Client: What is the starting design, and how does it sit on its target?

Consultant: It is a 71-residue minibinder against a SAWADEE domain-containing protein from lamiids.

Target: MHMVFDRYDVDTFTSHRFLESGEPEVLVRYVGFGPEEDEWINVRKSVRERSVALENKECIKVRVGDSALCFQEGKDNARYVEARILEIQKKFHDIRGCRCLFVIQYDHDNTREIVHMRRLCFRPSILGRLSQI

Starting binder: QKPKGKGANGKMSRAEFAQEQLEQLSYYYDFFQREAKAAGLSPAAARRATEKNFDKAFKQAVRDQKRYARQ

Structure prediction before any mutation:
């Protein structure tokens, strides 16, 4: 039984649920264990430095060169993908919110896309200008 | 620095991959909540819409786990 350790490796997710708060939990299966050892993990609390969306007026905090996560919806999946801000085209906002256009470049394939801020999330260190070491 | 994106060279363990998926699921949840509220849904309707879309994201994460394990 060499699969038993002080720390357990995750094998797969087996289920999900929502708490009364609305927060999601995922049921985790561990490598080498059966279903009786599954644990509920709070998805939001499992992320050490959670990226957050900016409020509409906060678009001025974004600078060219900033790292961001962009919601990318593909044919087979959707995910937040690492990207970098290349250009910001300021626009007057309207009732839909921030209308500024952000030219981004995806880290994994260097392709570019023009998006509105609602597709972007930023890590707390970037929001606090700690990205400049 | 943590591994970036896909660990195609076997750099990410299965546990590290699962942790990244939990992070993605957290972003999906927040995104769907914001979109539902921006669409003008009531709090209850926004919650139901968010839960439906989260279910889809969860199912995709499970499919992605199968693909990753196959590499």
């Amino acid at each position: 039984m060499h699969m038993v350790f002080d720390r357990y490796d995750v094998d797969t997710f087996t289920s999900h649920r929502f708490l009364e708060s609305g927060e999601p939990e995922v049921l985790v299966r561990y490598v080498g264990f059966g279903p009786e050892e599954d644990e509920w993990i709070n998805v939001r609390k499992s992320v050490r430095e959670r990226s957050v969306a900016l409020e509409n007026k906060e678009c001025i905090k974004v600078r060219v060169g900033d790292s961001a996560l962009c919601f990318q919806e593909g044919k087979d999946n959707a995910r937040y993908v690492e990207a970098r801000i290349l250009e910001i085209q300021k626009k007057f906002h309207d009732i839909r919110g921030c209308r500024c256009l952000f030219v981004i470049q995806y880290d994994h394939d260097n392709t570019r896309e023009i998006v509105h801020m609602r597709r972007l999330c930023f890590r707390p260190s970037i929001l606090g200008r700690l990205s400049q070491i | 620095q943590k591994p970036k994106g896909k660990g195609a060279n076997g750099k990410m363990s299965r546990a590290e991959f699962a942790q990244e998926q939990l992070e993605q699921l957290s972003y999906y949840y927040d995104f769907f909540q914001r979109e539902a509220k921006a669409a003008g849904l009531s709090p209850a309707a926004a919650r139901r819409a968010t839960e439906k879309n989260f279910d889809k994201a969860f199912k995709q994460a499970v499919r992605d786990q199968k693909r990753y394990a196959r590499q």

All structures and binding outcomes here are computed, not measured. The binder's first helix runs from target D9 and F13 past V47 to F71 and Y80. Its second lies against target F13, H16 and F18.

Client: Binder F58 packs against target F13, S15, H16 and V26. What would you anticipate from F58V?

Consultant: Essentially no change in predicted binding. Valine reaches only H16, so the ring's other contacts seem dispensable. The working design stays the same.

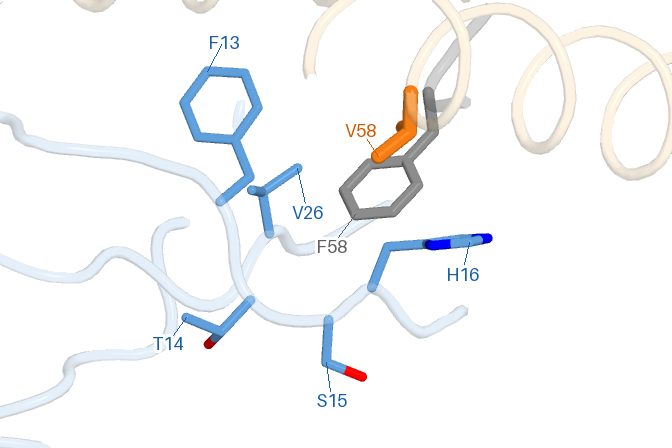
F58V near target F13, S15, H16 and V26, with the old side chain gray, the new one orange and target residues blue. Throughout, dashed lines are the polar contacts of just the one model drawn; the description keeps to bonds found in a majority of the models.

Client: Binder Q65 packs against and hydrogen-bonds to target T12 and F13. True or false: Q65L would favor binding.

Consultant: True, as predicted, and it enters the working design. Leucine keeps the packing without the hydrogen bonds. A nonpolar side chain probably suits the surface beside F13's ring better.

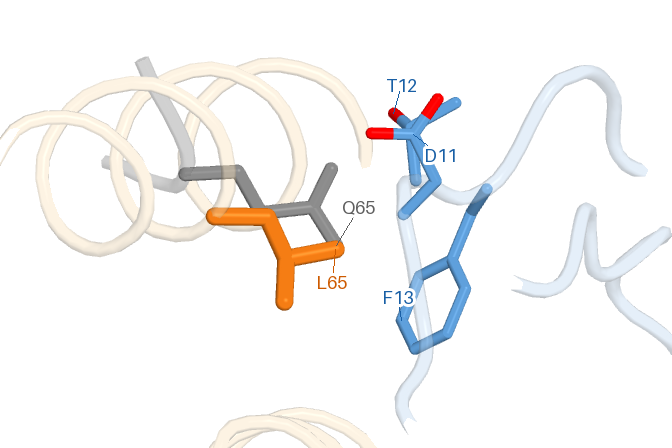
Q65L beside target D11, T12 and F13.

Client: Binder F32 has no steady target contact, and F58 still lies against target F13, S15, H16 and V26. Is F32I+F58Y neutral?

Consultant: Yes, it is predicted to be neutral, and is not kept. I32 makes no lasting contact either. Y58 retains the packing and hydrogen-bonds to the backbone of F13 and S15, perhaps only replacing bonds to water.

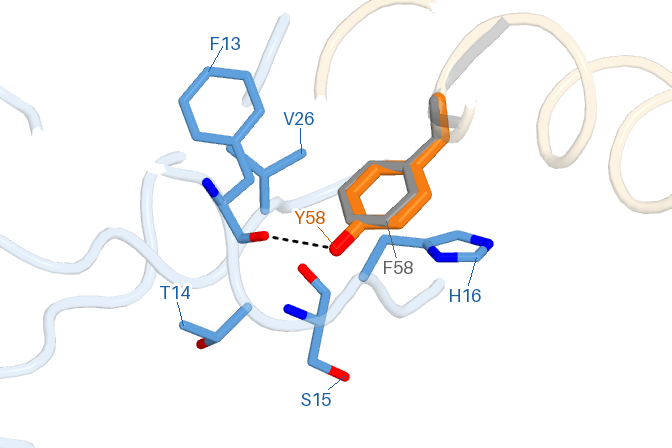
F58Y with target F13, S15, H16 and V26.

Client: Binder R14 touches target D9 and forms a salt bridge and backbone hydrogen bond with D11. Is R14M an improvement?

Consultant: No, it is modelled as on par, so R14 stays. Methionine only grazes target D9, V10 and D11, suggesting that the salt bridge contributes little.

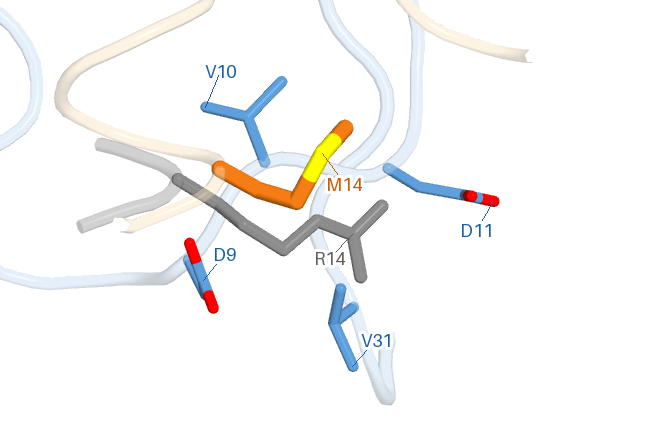
R14M near target D9, V10 and D11.

Client: Binder Y27 rests on target S51, L69 and Y80. What is expected from Y27R?

Consultant: Improvement, and it joins the working design. Arginine packs against L69, Y80 and C121 and hydrogen-bonds to S51. Its long stem with a polar tip plausibly fits this mixed surface well enough to offset the like charge of nearby target R123.

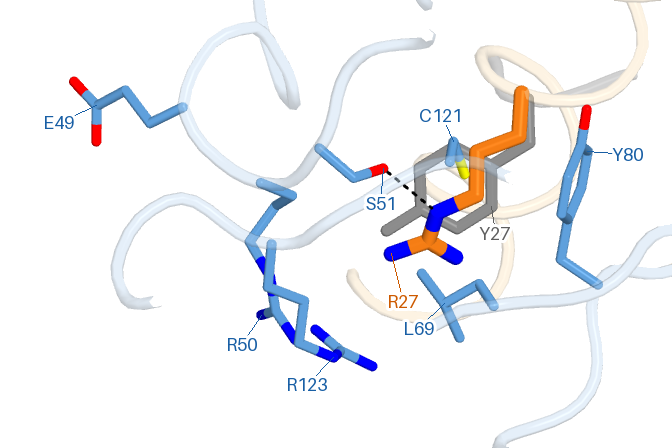
Y27R among target S51, L69, Y80, C121 and R123.

Client: Binder A18 touches target F5, V10 and F13, while L22 touches F5 and F13. Evaluate A18L+L22I: better, worse or equivalent?

Consultant: A worse binder by prediction, so it is dropped. I22 adds target V43, S46 and V47, but L18 holds only V10, and binder A15 loses F5 and D9. Extra bulk may disturb this snug patch, though neither substitution can be blamed individually.

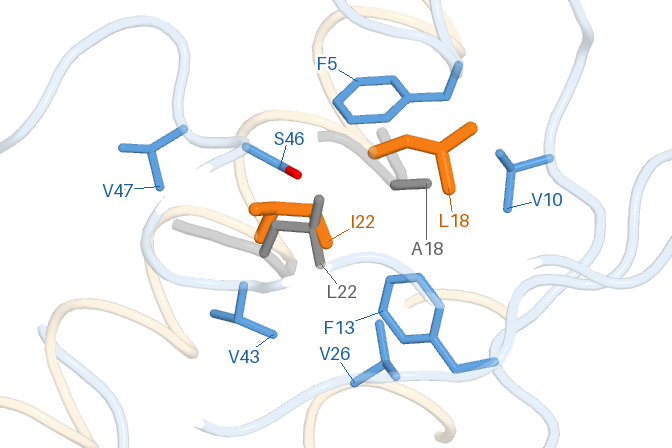
A18L+L22I with target F5, V10, F13, V43, S46 and V47.

Client: Binder E35 only brushes target R118. What would you anticipate from E35L?

Consultant: A predicted decline, so E35 stays. Leucine finds no steady partner, and binder F31 loses target Y80. Attraction between glutamate and R118 may matter, but so faint a contact is an incomplete explanation.

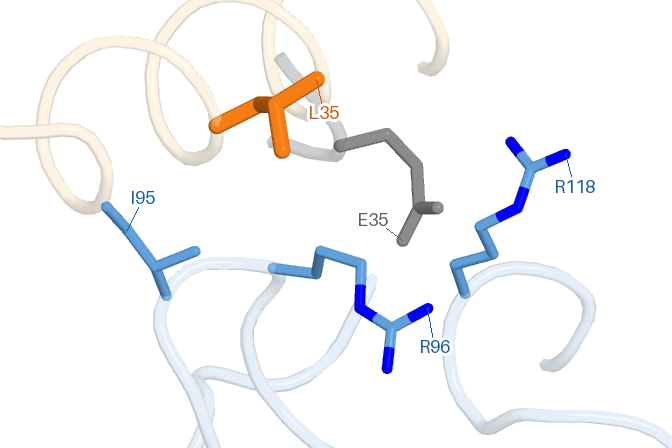
E35L near target I95, R96 and R118.

Client: Binder R14 still touches target D9 and pairs with D11. True or false: R14Q would favor binding.

Consultant: False; predicted binding is unaffected, and R14 remains. Glutamine keeps D9 and hydrogen-bonds to the backbone of target V10. Again, the positive charge looks optional.

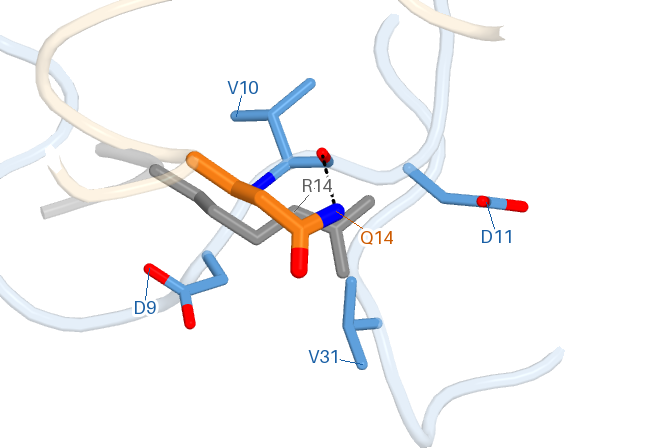
R14Q beside target D9, V10 and D11.

Client: Binder F54 covers target H16, F18 and P24. Is F54L neutral?

Consultant: Yes, the computed outcome is neutral, and F54 is retained. Leucine gives up H16 but keeps F18 and P24, so a smaller hydrophobic side chain apparently suffices.

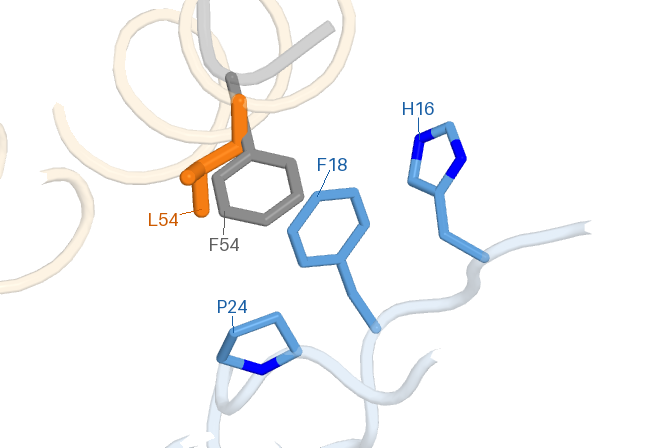
F54L against target H16, F18 and P24.

Client: Binder E23 packs against target V47. Is E23Y an improvement?

Consultant: No, it is a large predicted step backward and is discarded. Tyrosine spreads along the target loop from V47 to R50, while binder R14 and A15 lose D9, and A15 also loses F5. The bulky ring may shift the first helix, so that local contacts come at a cost elsewhere.

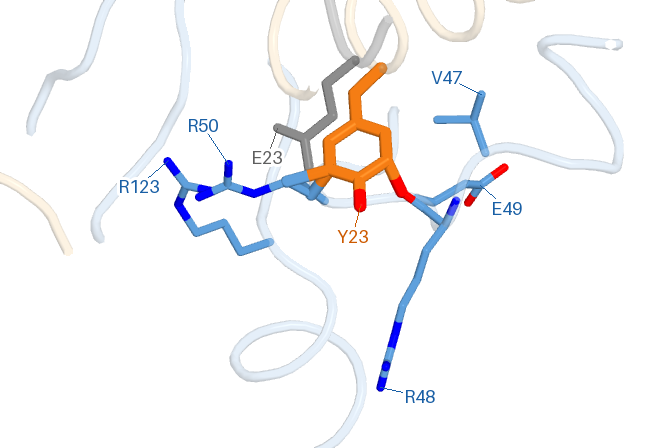
E23Y along target V47, R48, E49 and R50.

Client: Binder R14 contacts target D9 and D11, and S26 just skims target V43, R44 and V47. A verdict on the predicted effect of R14L+S26D?

Consultant: Improvement, and both enter the working design. L14 keeps only D9. D26 packs against V47 and forms salt bridges with target R44 and R50, while binder D30 loses its bridge to R44. An acid between two arginines is the likelier cause, since other substitutions at 14 are neutral, but no candidate isolates it.

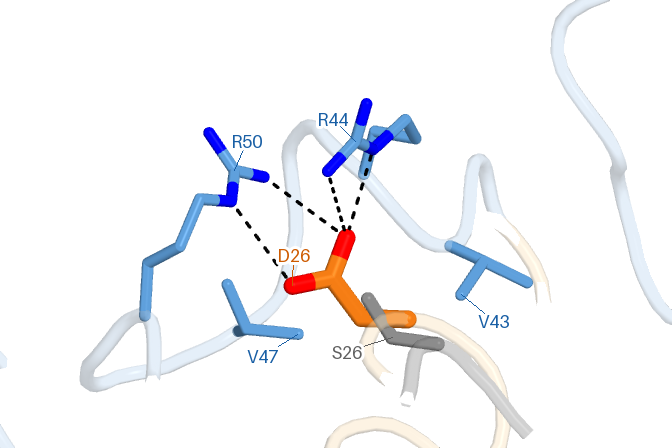
S26D with target V43, R44, V47 and R50.

Client: Binder A15 touches target F5, and its backbone hydrogen-bonds to D9. Evaluate A15K: better, worse or equivalent?

Consultant: Equivalent in the prediction, so A15 stays. Lysine trades F5 for target D6 and Y8 and keeps the backbone bond, which may explain the tolerance.

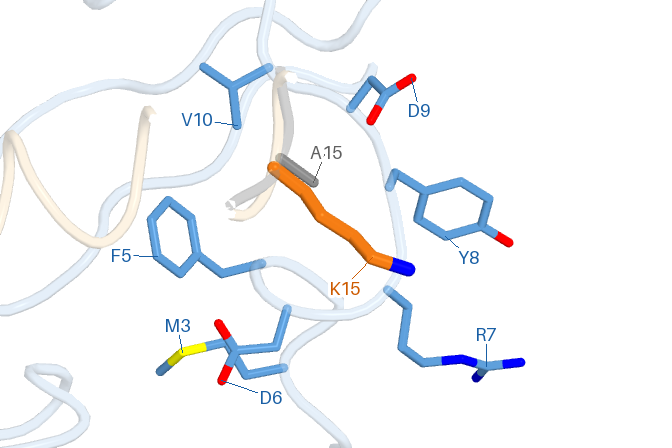
A15K near target F5, D6, Y8 and D9.

Client: Binder R63 hydrogen-bonds to the backbone of target D76. What would you anticipate from R63A?

Consultant: Essentially no predicted change, and it is not adopted. Alanine has no steady target contact, so that bond to a loop probably adds little.

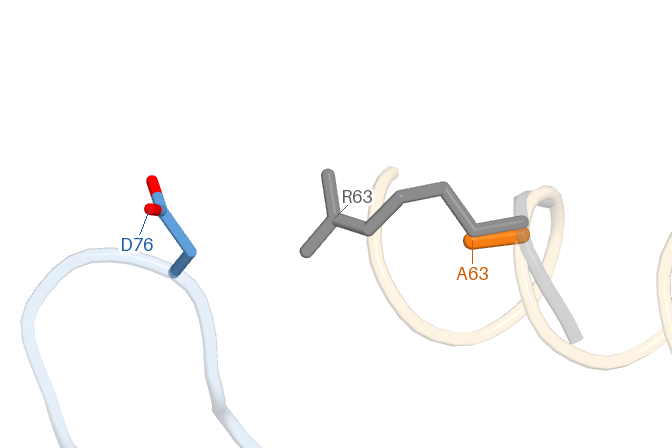
R63A near target D76.

Client: Binder D55 lies against target H16. True or false: D55S would favor binding.

Consultant: False; modelled binding is unaffected, and D55 stays. Serine hydrogen-bonds to H16, so either small polar residue seems adequate.

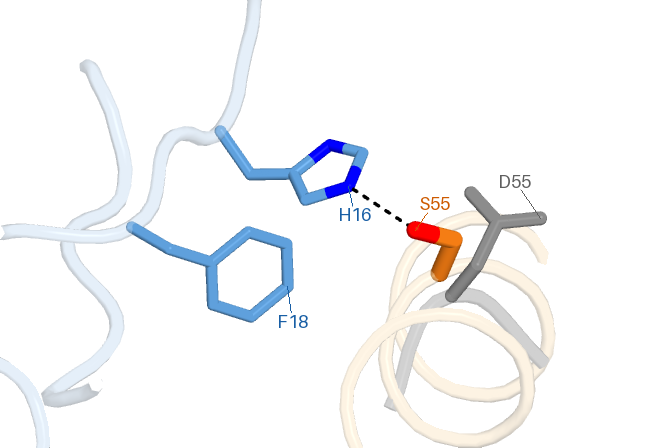
D55S beside target H16 and F18.

Client: Binder E23 now packs against target V47 and R48, with a salt bridge and backbone hydrogen bond to R48, but sits near the like charge of E49. Binder R67 similarly lies near target R79. Is E23Q+R67S neutral?

Consultant: Yes, it is predicted to be neutral, and neither is kept. Q23 retains only V47, and S67 has no steady partner. Relieved repulsion may balance the lost salt bridge, and binder Q19 now hydrogen-bonds to R48's backbone.

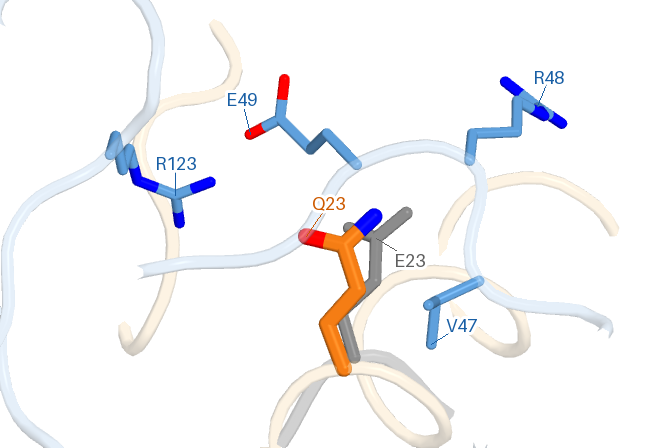
E23Q near target V47, R48 and E49.

Client: Binder Y29 packs against target G22, P24 and R44 and hydrogen-bonds to G22's backbone. Is Y29R an improvement?

Consultant: No, it is computed to be on par, so Y29 stays. Arginine keeps P24 and the G22 bond. It brings positive charge near R44, perhaps offset by binder D30 regaining its salt bridge there.

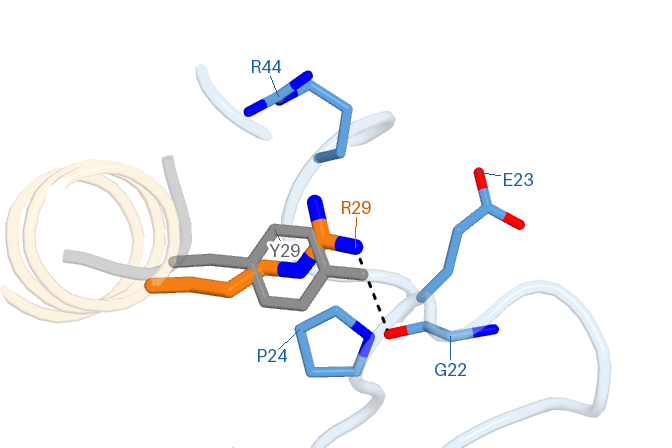
Y29R with target G22, P24 and R44.

Client: Binder E23 still contacts target V47 and R48, close to E49. What effect is predicted for E23L?

Consultant: None, and E23 remains. Leucine, like glutamine, keeps only V47. The charge therefore looks optional, which suggests that tyrosine's trouble is its size, although that candidate has an earlier background.

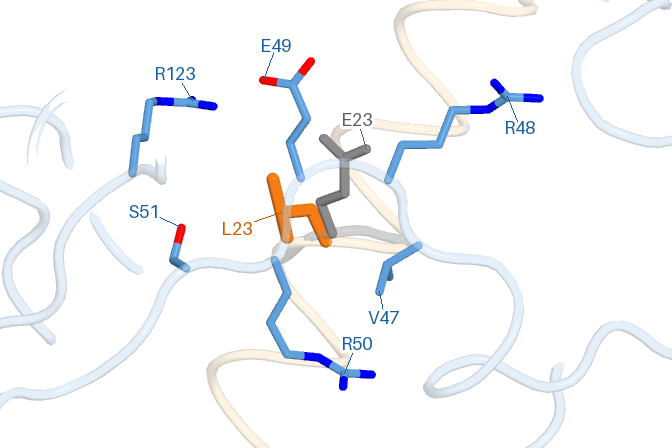
E23L beside target V47, R48 and E49.

Client: Which design is best overall?

Consultant: The one carrying R14L+S26D+Y27R+Q65L. It is predicted to bind far better than the start, with a confidently modelled interface.

Final binder: QKPKGKGANGKMSLAEFAQEQLEQLDRYYDFFQREAKAAGLSPAAARRATEKNFDKAFKQAVRDLKRYARQ

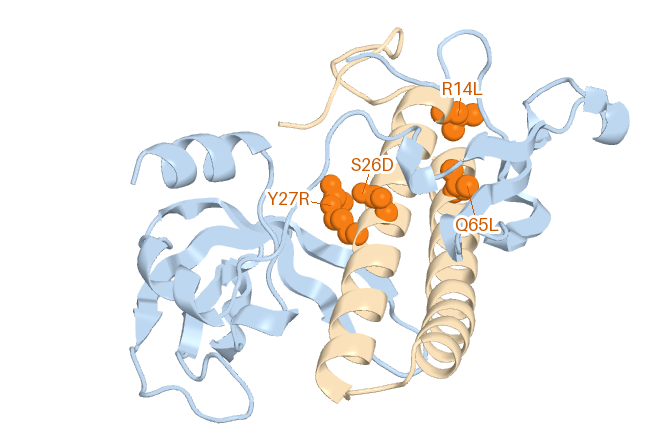
The final complex, with the target pale blue, the binder pale orange and side chains that differ from the start as orange spheres.

Client: What does this target want from a binder?

Consultant: The predictions favor nonpolar packing around target F13, from binder A18, L22, L25, V62 and L65, with leucine preferred to glutamine at 65. Binder Y28 and F31 cover the patch around target F71 and Y80, though neither is varied here. Arginine at 27 suits target S51, L69 and Y80, and aspartate at 26 probably suits R44 and R50. Glutamate at 35, near target R118, is favored over leucine.

Binder positions 54 and 58 accept smaller hydrophobic residues, and 14, 15, 29, 55 and 63 tolerate the changes tried. The predictions argue against A18L+L22I, and most strongly against a bulky tyrosine at 23, where glutamate, glutamine or leucine can sit against target V47.